The target is a bacterial protein containing a HicB-like antitoxin domain.

Target sequence: MAIILKERATALTAIVEPSDGKYVIVCPELDLAAEGDTLEAAFEDLIEMAIDYAEQYMEEYDRFSQSPNRAAHAPFIQAIHAMGSKEHVKTLFT

Starting nanobody, numbered sequentially along the chain: QLQLQESGPGLVKPSETLSLTCTVSGGSISSGAYHWGWIRQPPGKGLEWIGHIFYTGRTDYEPSLENRVTISVDTSKNQFSLKLSSVTAADTAVYYCARERYWGRILHRGQGTLVTVSS

In silico complex, binder last:
Amino acid sequence: MAIILKERATALTAIVEPSDGKYVIVCPELDLAAEGDTLEAAFEDLIEMAIDYAEQYMEEYDRFSQSPNRAAHAPFIQAIHAMGSKEHVKTLFT
Amino acid sequence: QLQLQESGPGLVKPSETLSLTCTVSGGSISSGAYHWGWIRQPPGKGLEWIGHIFYTGRTDYEPSLENRVTISVDTSKNQFSLKLSSVTAADTAVYYCARERYWGRILHRGQGTLVTVSS
């Protein structure tokens, strides 16, 4: 049954790619990428980046949510903004 | 260590196309899933974001420039480029290429190159 799909409507993806002796971790829903010497470091950086981007986005929400290339980010930005903490934001990722 | 270097003509005639290239060294354009962008600073003004290209080939441009800007990448040369068509004196600026951490957040920036639009 697909009941879980509703609970993940704003779920974010973290895709890990090794690159030149480091780890690259990509969030395609927000077009974000972070890099670290370990997977844990890359993921922490991605989370901090997502929070910072969400704050930037919310400051100019009307402008960015109407931009052709940023409009699709808005539901995820709202979800991140609503969580209020780094630990809660991590729960959005699968 | 990642370095970015702008190149191209420093003088462009009005109505023509401004064309700049950014050569990336110390890292690969196709590695790390970054945005690769252009910014400029007109004389006596602040920095203006022009646009960027993501590693997937998606582009996003400043809305006021969108119909005149093209950003493209050449992975075989580890370069990306800016073309700005139909220039006027208002397009005179120092142009910088950059690697963005994310949408508009600059991690690395080139030295800048002055482009003057003049007859």

All structures and binding changes described here are computed predictions, not measurements.

The first variant changes binder aspartate 60 to serine and arginine 101 to aspartate, and it is predicted to bind less favorably than the starting design. Originally, Asp60 in CDR2 rests against target Asn69, while Arg101 in CDR3 forms a salt bridge with target Asp45 and lies against Met49. The variant cannot be placed reliably. A negative charge facing Asp45 would plausibly be repelled, though either edit could be responsible. Neither is kept.

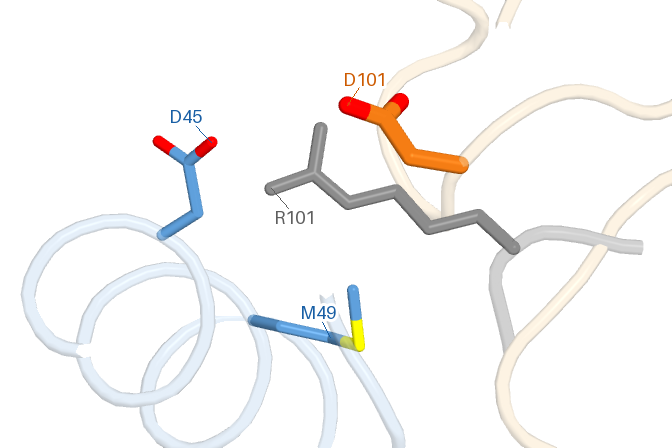
Arginine 101 to aspartate, with the old side chain in gray, the new one in orange, and target Asp45 and Met49 in blue. Here and below, any dashes link polar atoms that lie close in one sampled model; a bond that most other predictions lack is treated as absent in the text.

With alanine 33 to phenylalanine in CDR1, the nanobody is predicted to be about as good a binder as the starting design. The alanine only grazes Val24 and Ala33 on the target's strands, whereas the ring settles against both and reaches Val26. The added nonpolar contact brings no evident gain, so alanine stays.

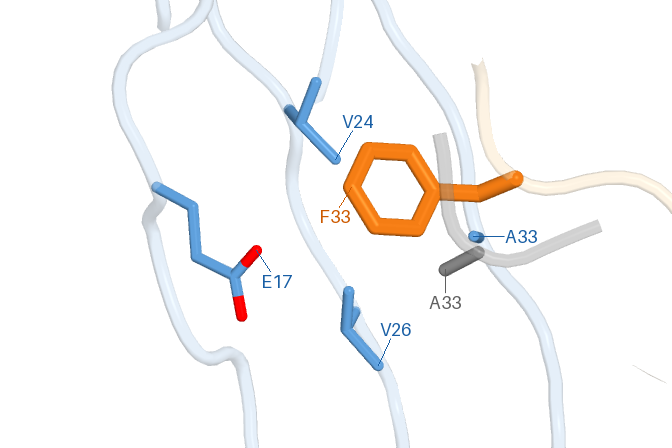
Alanine 33 to phenylalanine, beside target Glu17, Val24, Val26 and Ala33.

Predicted affinity after serine 31 to arginine, alanine 33 to glycine, tyrosine 102 to leucine and arginine 105 to leucine stands below that of the starting design. The original CDR1 residues touch the target lightly. In CDR3, however, Tyr102 sits among target Leu32, Met49 and Tyr53 and hydrogen bonds to Asp52, which also pairs with binder Arg105. Leucines can supply neither polar interaction, but without a dependable structure the cause remains open. The edits are dropped.

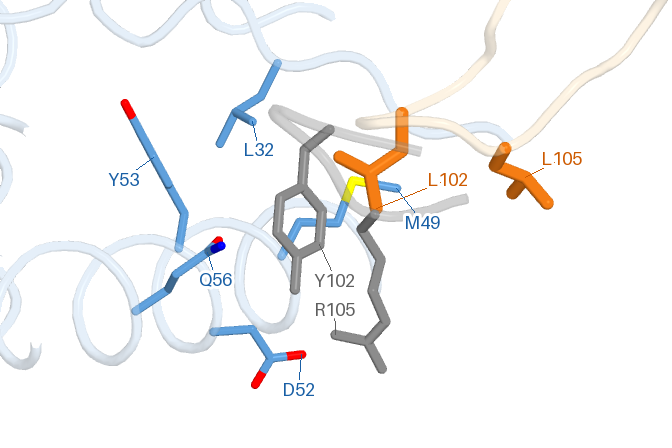
Tyrosine 102 to leucine and arginine 105 to leucine, near target Leu32, Met49, Asp52 and Tyr53.

The binder is next modified through aspartate 60 to leucine, tryptophan 103 to phenylalanine, arginine 105 to asparagine and isoleucine 106 to proline, and its computed affinity holds roughly steady. In CDR3, Trp103 hydrogen bonds to the backbone of target Leu30 and lies against Asp31, Tyr53, Asn69, Arg70 and His73. Phenylalanine loses that bond and contacts target Tyr53, Gln56, Phe64 and Arg70. The salt bridge to target Asp52 also goes, and binder position 106 stays unengaged. Meanwhile binder Leu60 reaches target His73, and binder Trp49 meets Arg70. Gains may offset losses, and nothing is carried forward.

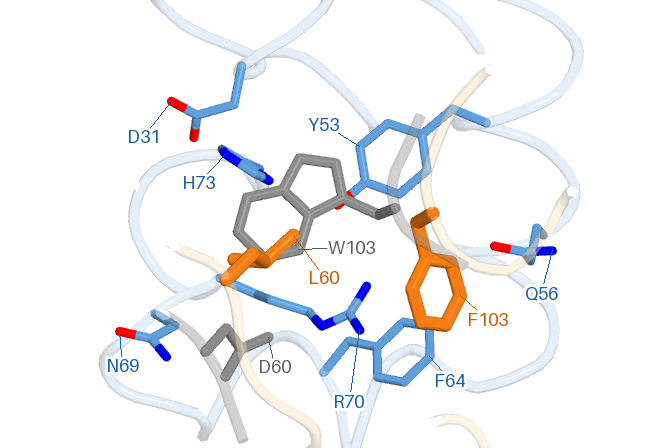
Tryptophan 103 to phenylalanine and aspartate 60 to leucine, with target Tyr53, Gln56, Phe64, Arg70 and His73.

For tyrosine 61 to isoleucine with tyrosine 102 to threonine, binding is expected to be about unchanged. Position 61 in CDR2 brushes target Asn69 either way. The short Thr102 retains only target Met49, but binder Trp49, Glu66 and the Trp103 backbone pick up target Arg70, Asn69 and Gln56 respectively, which may compensate. The starting design remains the best design so far.

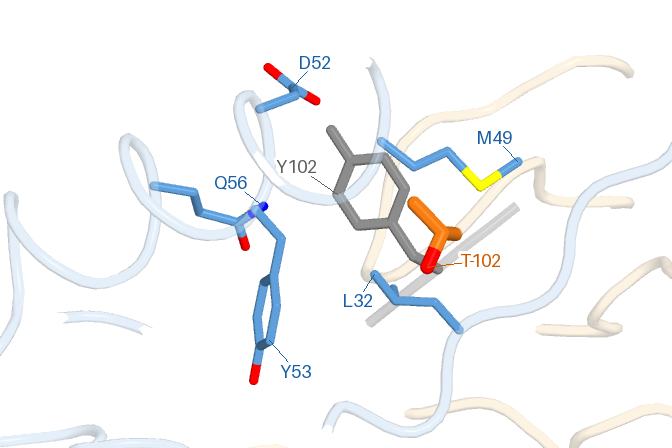
Tyrosine 102 to threonine, among target Leu32, Met49, Asp52 and Tyr53.

In simulations, the variant combining alanine 33 to leucine and tryptophan 103 to threonine is predicted to bind less favorably than the starting design. Its placement is uncertain. Threonine is probably too small to span the surface that tryptophan covers between target Asp31, Tyr53 and Arg70, although the leucine may also contribute. Both edits are set aside.

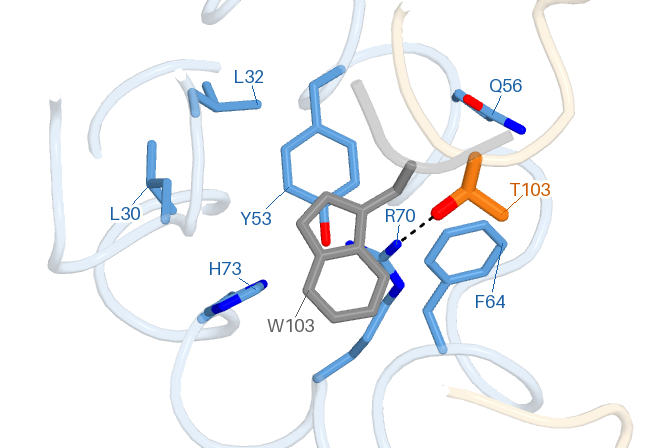
Tryptophan 103 to threonine, near target Leu30, Tyr53, Arg70 and His73.

Changing tyrosine 55 to arginine and tryptophan 103 to arginine gives a binder predicted to be about as good as the starting design. Tyr55 in CDR2 has only a glancing contact with target Val26 to lose. A long arginine might cover some of tryptophan's surface, but no reliable arrangement emerges, so this is weak evidence of tolerance. Neither edit is adopted.

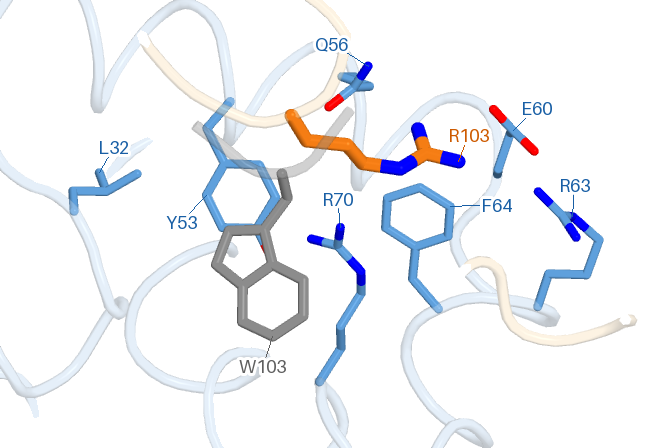
Tryptophan 103 to arginine, with target Tyr53, Gln56, Glu60, Phe64 and Arg70.

Modelled affinity after tyrosine 102 to phenylalanine stands above that of the starting design. The ring still lies against target Leu32, Met49, Asp52 and Tyr53. Its hydrogen bond to Asp52 disappears with the hydroxyl, and binder Arg105 loses its salt bridge there too. In this setting, those polar interactions may not repay the cost of shedding water. The Phe102 variant becomes the best design so far.

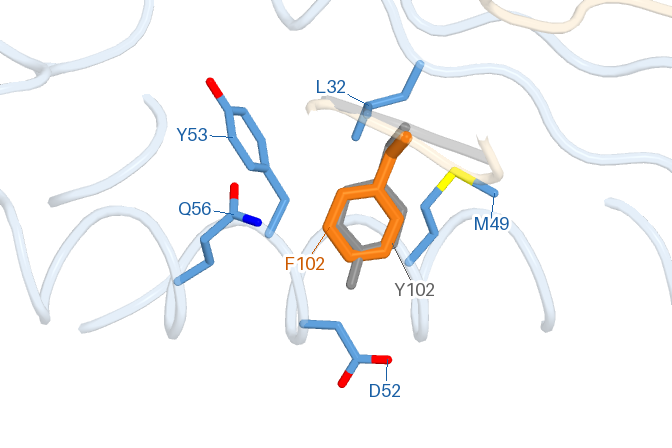
Tyrosine 102 to phenylalanine, beside target Leu32, Met49, Asp52 and Tyr53.

That design is modified through glycine 32 to asparagine and arginine 101 to tyrosine, and its predicted affinity falls sharply. Gly32 in CDR1 skims target Ser19, Val24 and Glu35, where a side chain might crowd the loop. Tyrosine also cannot reproduce arginine's salt bridge to target Asp45. With no trustworthy structure, either explanation is possible, and both edits are discarded.

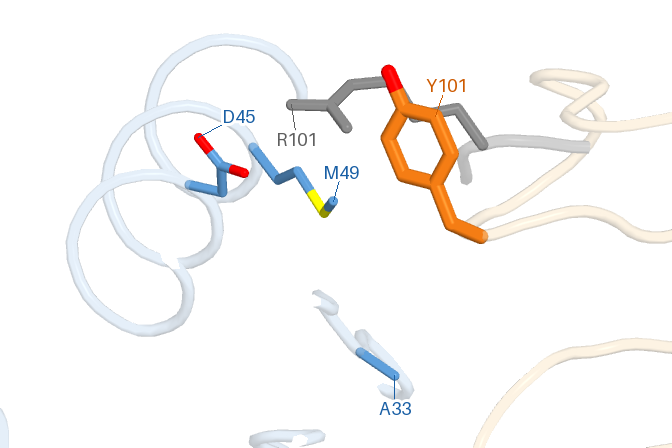
Arginine 101 to tyrosine, near target Ala33, Asp45 and Met49.

Aspartate 60 to leucine, made alone, is expected to weaken binding relative to the Phe102 design. Leucine keeps target Asn69 and adds His73, binder Pro63 and Glu66 engage target Ser67, and the Arg105 salt bridge returns. However, binder Trp103 loses its hydrogen bond to target Leu30 and its contact with Asp31 and His73. Leucine seems to gain ground at the tryptophan's expense, and the variant is not kept.

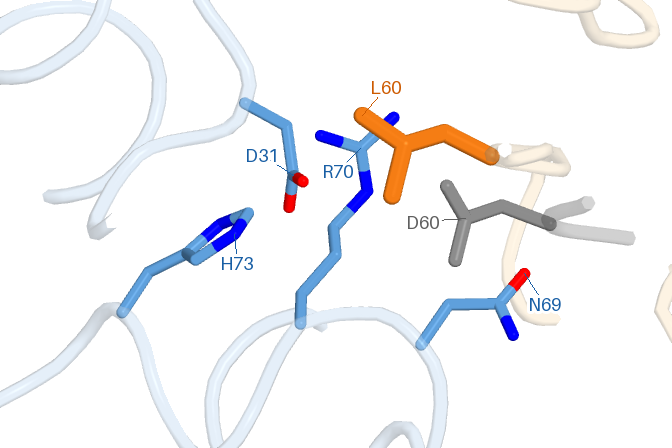
Aspartate 60 to leucine, with target Asp31, Asn69, Arg70 and His73.

In the simulated complex, the variant with alanine 33 to glycine and tryptophan 103 to glycine is predicted to bind far less favorably than the best design so far. It finds no well-defined position. Removing the indole probably empties the space by target Asp31, Tyr53, Arg70 and His73, and glycines may loosen both binder loops. The edits are dropped.

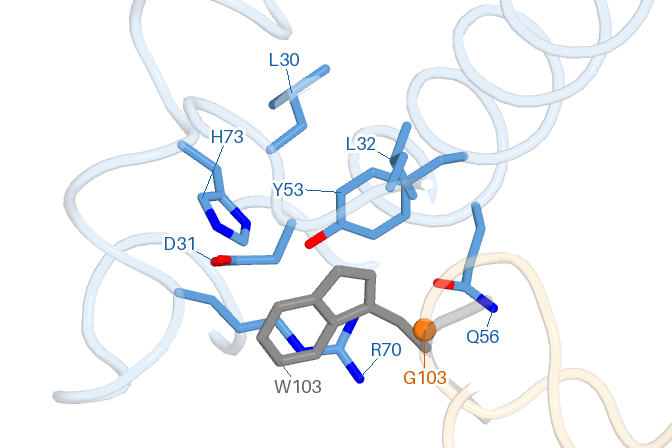
Tryptophan 103 to glycine, with the variant laid onto the earlier design's pose beside target Leu30, Asp31, Tyr53, Arg70 and His73.

Threonine 59 to tyrosine gives a variant predicted to be a worse binder than the best design so far. Neither residue at this CDR2 position makes lasting contact with the target, so the contacts do not explain the result. The Phe102 design stands.

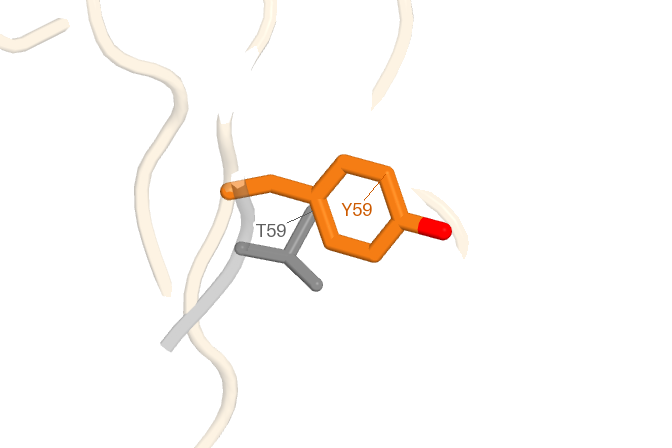
Threonine 59 to tyrosine, with no target residue close enough to be drawn.

Computed affinity after alanine 33 to leucine stands below that of the best design so far. Leucine presses more firmly on target Val24 and Ala33, binder Glu66 meets target Pro68, and binder Arg105 pairs again with Asp52. However, the neighboring binder Tyr34 loses its hydrogen bond to target Glu35. Since phenylalanine is tolerated here in the starting design, leucine's branched shape is a likelier problem than its size. Alanine is retained.

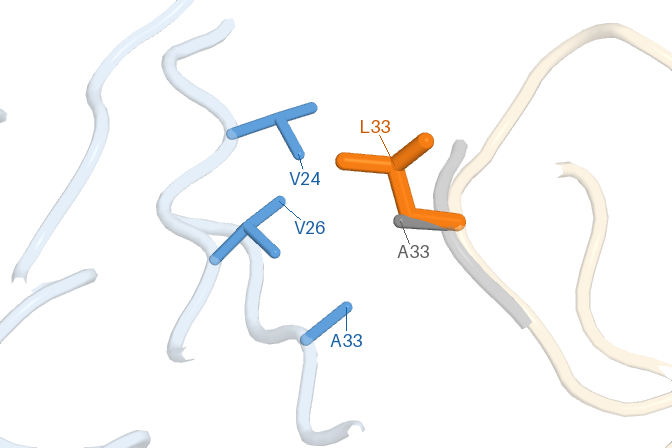
Alanine 33 to leucine, beside target Val24, Val26 and Ala33.

The binder is then modified through histidine 35 to tyrosine, arginine 58 to methionine, threonine 59 to tyrosine and aspartate 60 to leucine, and its predicted affinity rises far above that of the Phe102 design. The nanobody shifts on the target. In CDR1, position 35 trades a hydrogen bond to the backbone of target Asp31 for one to the backbone of Ala33, and reaches Met49. In CDR2, Met58 gives up arginine's salt bridge with target Asp31 and lies across Val26, Asp31 and Leu32, a largely nonpolar patch suited to its flexible chain. Tyr59 now rests on target Asn69, which Leu60 only brushes.

Elsewhere, binder Ser31 hydrogen bonds to target Asp20, and binder Ala33 meets target Ala34 and bonds through its backbone to Glu35. The hydrogen bonds from binder Tyr34 to Glu35 and from binder Trp103 to target Leu30 are lost, as is the contact of binder Arg101 with Met49. Because Tyr59 and Leu60 are each predicted to be unfavorable alone, the gain may depend on the combination and its new seating, and no single edit can be credited. All four are carried forward.

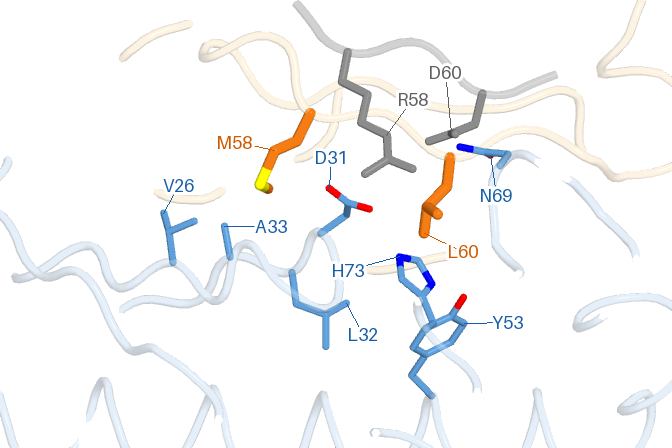
Arginine 58 to methionine and aspartate 60 to leucine, with target Val26, Asp31, Leu32, Asn69 and His73.

Phenylalanine 54 to glutamate is expected to weaken binding greatly compared with this new design. The CDR2 ring lies against target Ala33, whereas glutamate holds no stable contact. A carboxylate is probably a poor match for this nonpolar strand surface, so phenylalanine stays.

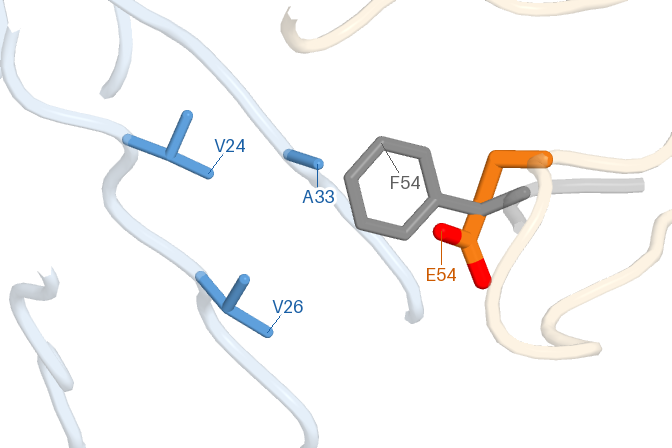
Phenylalanine 54 to glutamate, near target Val24, Val26 and Ala33.

The leucine 60 to serine variant is computed to bind far less favorably than the best design so far. Leucine sits loosely among target Asp31, Tyr53, Asn69, Arg70 and His73. Serine gains a hydrogen bond to Arg70, and binder Glu66 meets target Pro68, but the binder's Tyr61 backbone loses its own bond to Arg70 and Trp103 leaves target Gln56. In the shifted arrangement, leucine may fill space and position its neighbors despite its light contacts. It is retained.

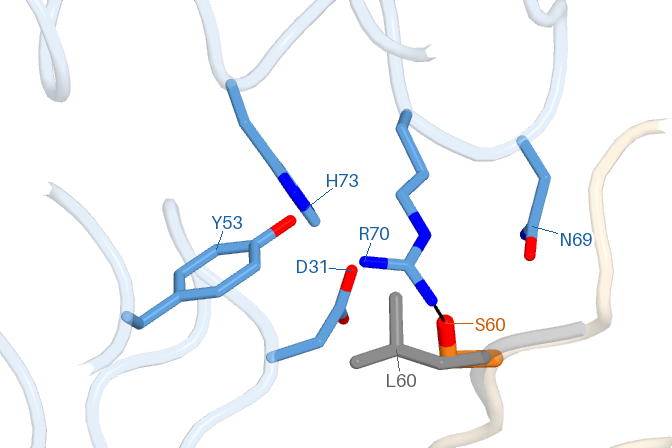
Leucine 60 to serine, among target Asp31, Tyr53, Asn69, Arg70 and His73.

Predicted affinity after tyrosine 35 to phenylalanine and phenylalanine 102 to tyrosine stands above that of the best design so far. Position 35 gives up its hydrogen bond and its contact with target Met49 to lie against target Leu32 and Ala33. Tyr102 keeps Met49 and adds Leu32, while binder Arg101 gains a salt bridge with target Glu35. The rings may now cover the nonpolar patch better, though their contributions cannot be separated. Both edits are kept.

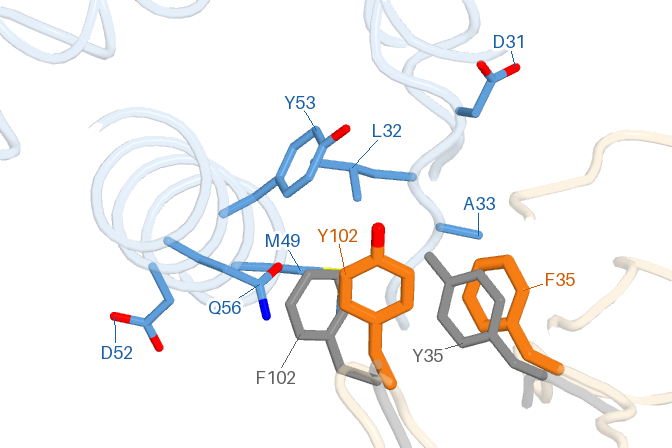
Tyrosine 35 to phenylalanine and phenylalanine 102 to tyrosine, with target Leu32, Ala33, Met49, Asp52 and Tyr53.

This variant is the best overall, with a confidently modelled interface and predicted binding far better than at the start. Its net edits are histidine 35 to phenylalanine, arginine 58 to methionine, threonine 59 to tyrosine and aspartate 60 to leucine.

Final sequence: QLQLQESGPGLVKPSETLSLTCTVSGGSISSGAYFWGWIRQPPGKGLEWIGHIFYTGMYLYEPSLENRVTISVDTSKNQFSLKLSSVTAADTAVYYCARERYWGRILHRGQGTLVTVSS

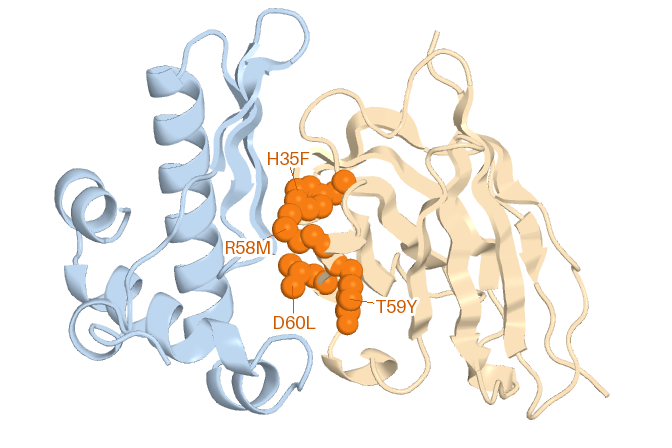
The whole final complex, with the target in pale blue, the binder in pale orange, and side chains that differ from the start as orange spheres.

The predictions favor a binder that covers target Val24, Val26, Leu32 and Ala33 with nonpolar side chains: alanine at binder position 33, phenylalanines at 35 and 54, and methionine at 58. Aromatic residues at binder positions 102 and 103 extend that cover to target Met49, Tyr53 and Gln56, with the choice of tyrosine or phenylalanine at 102 apparently depending on its surroundings. Binder Tyr59 against target Asn69 and Leu60 against target Asp31 are favored only alongside the edits at 35 and 58.

Around this core, the favored design keeps polar partners. Binder Ser31 meets target Asp20, binder Arg101 pairs with target Glu35, and binder Glu62 pairs with target Arg63. Binder Glu66 and the CDR2 backbone hold the target loop from Ser67 to Arg70, with binder Pro63 nestled alongside.

The predictions argue against glutamate at binder position 54, serine at 60 and leucine at 33. Less directly, since they come with other edits, they also disfavor small residues at 103 and replacements for Arg101. They do not reliably reward an added hydrogen bond or extra packing when neighboring contacts are lost in exchange.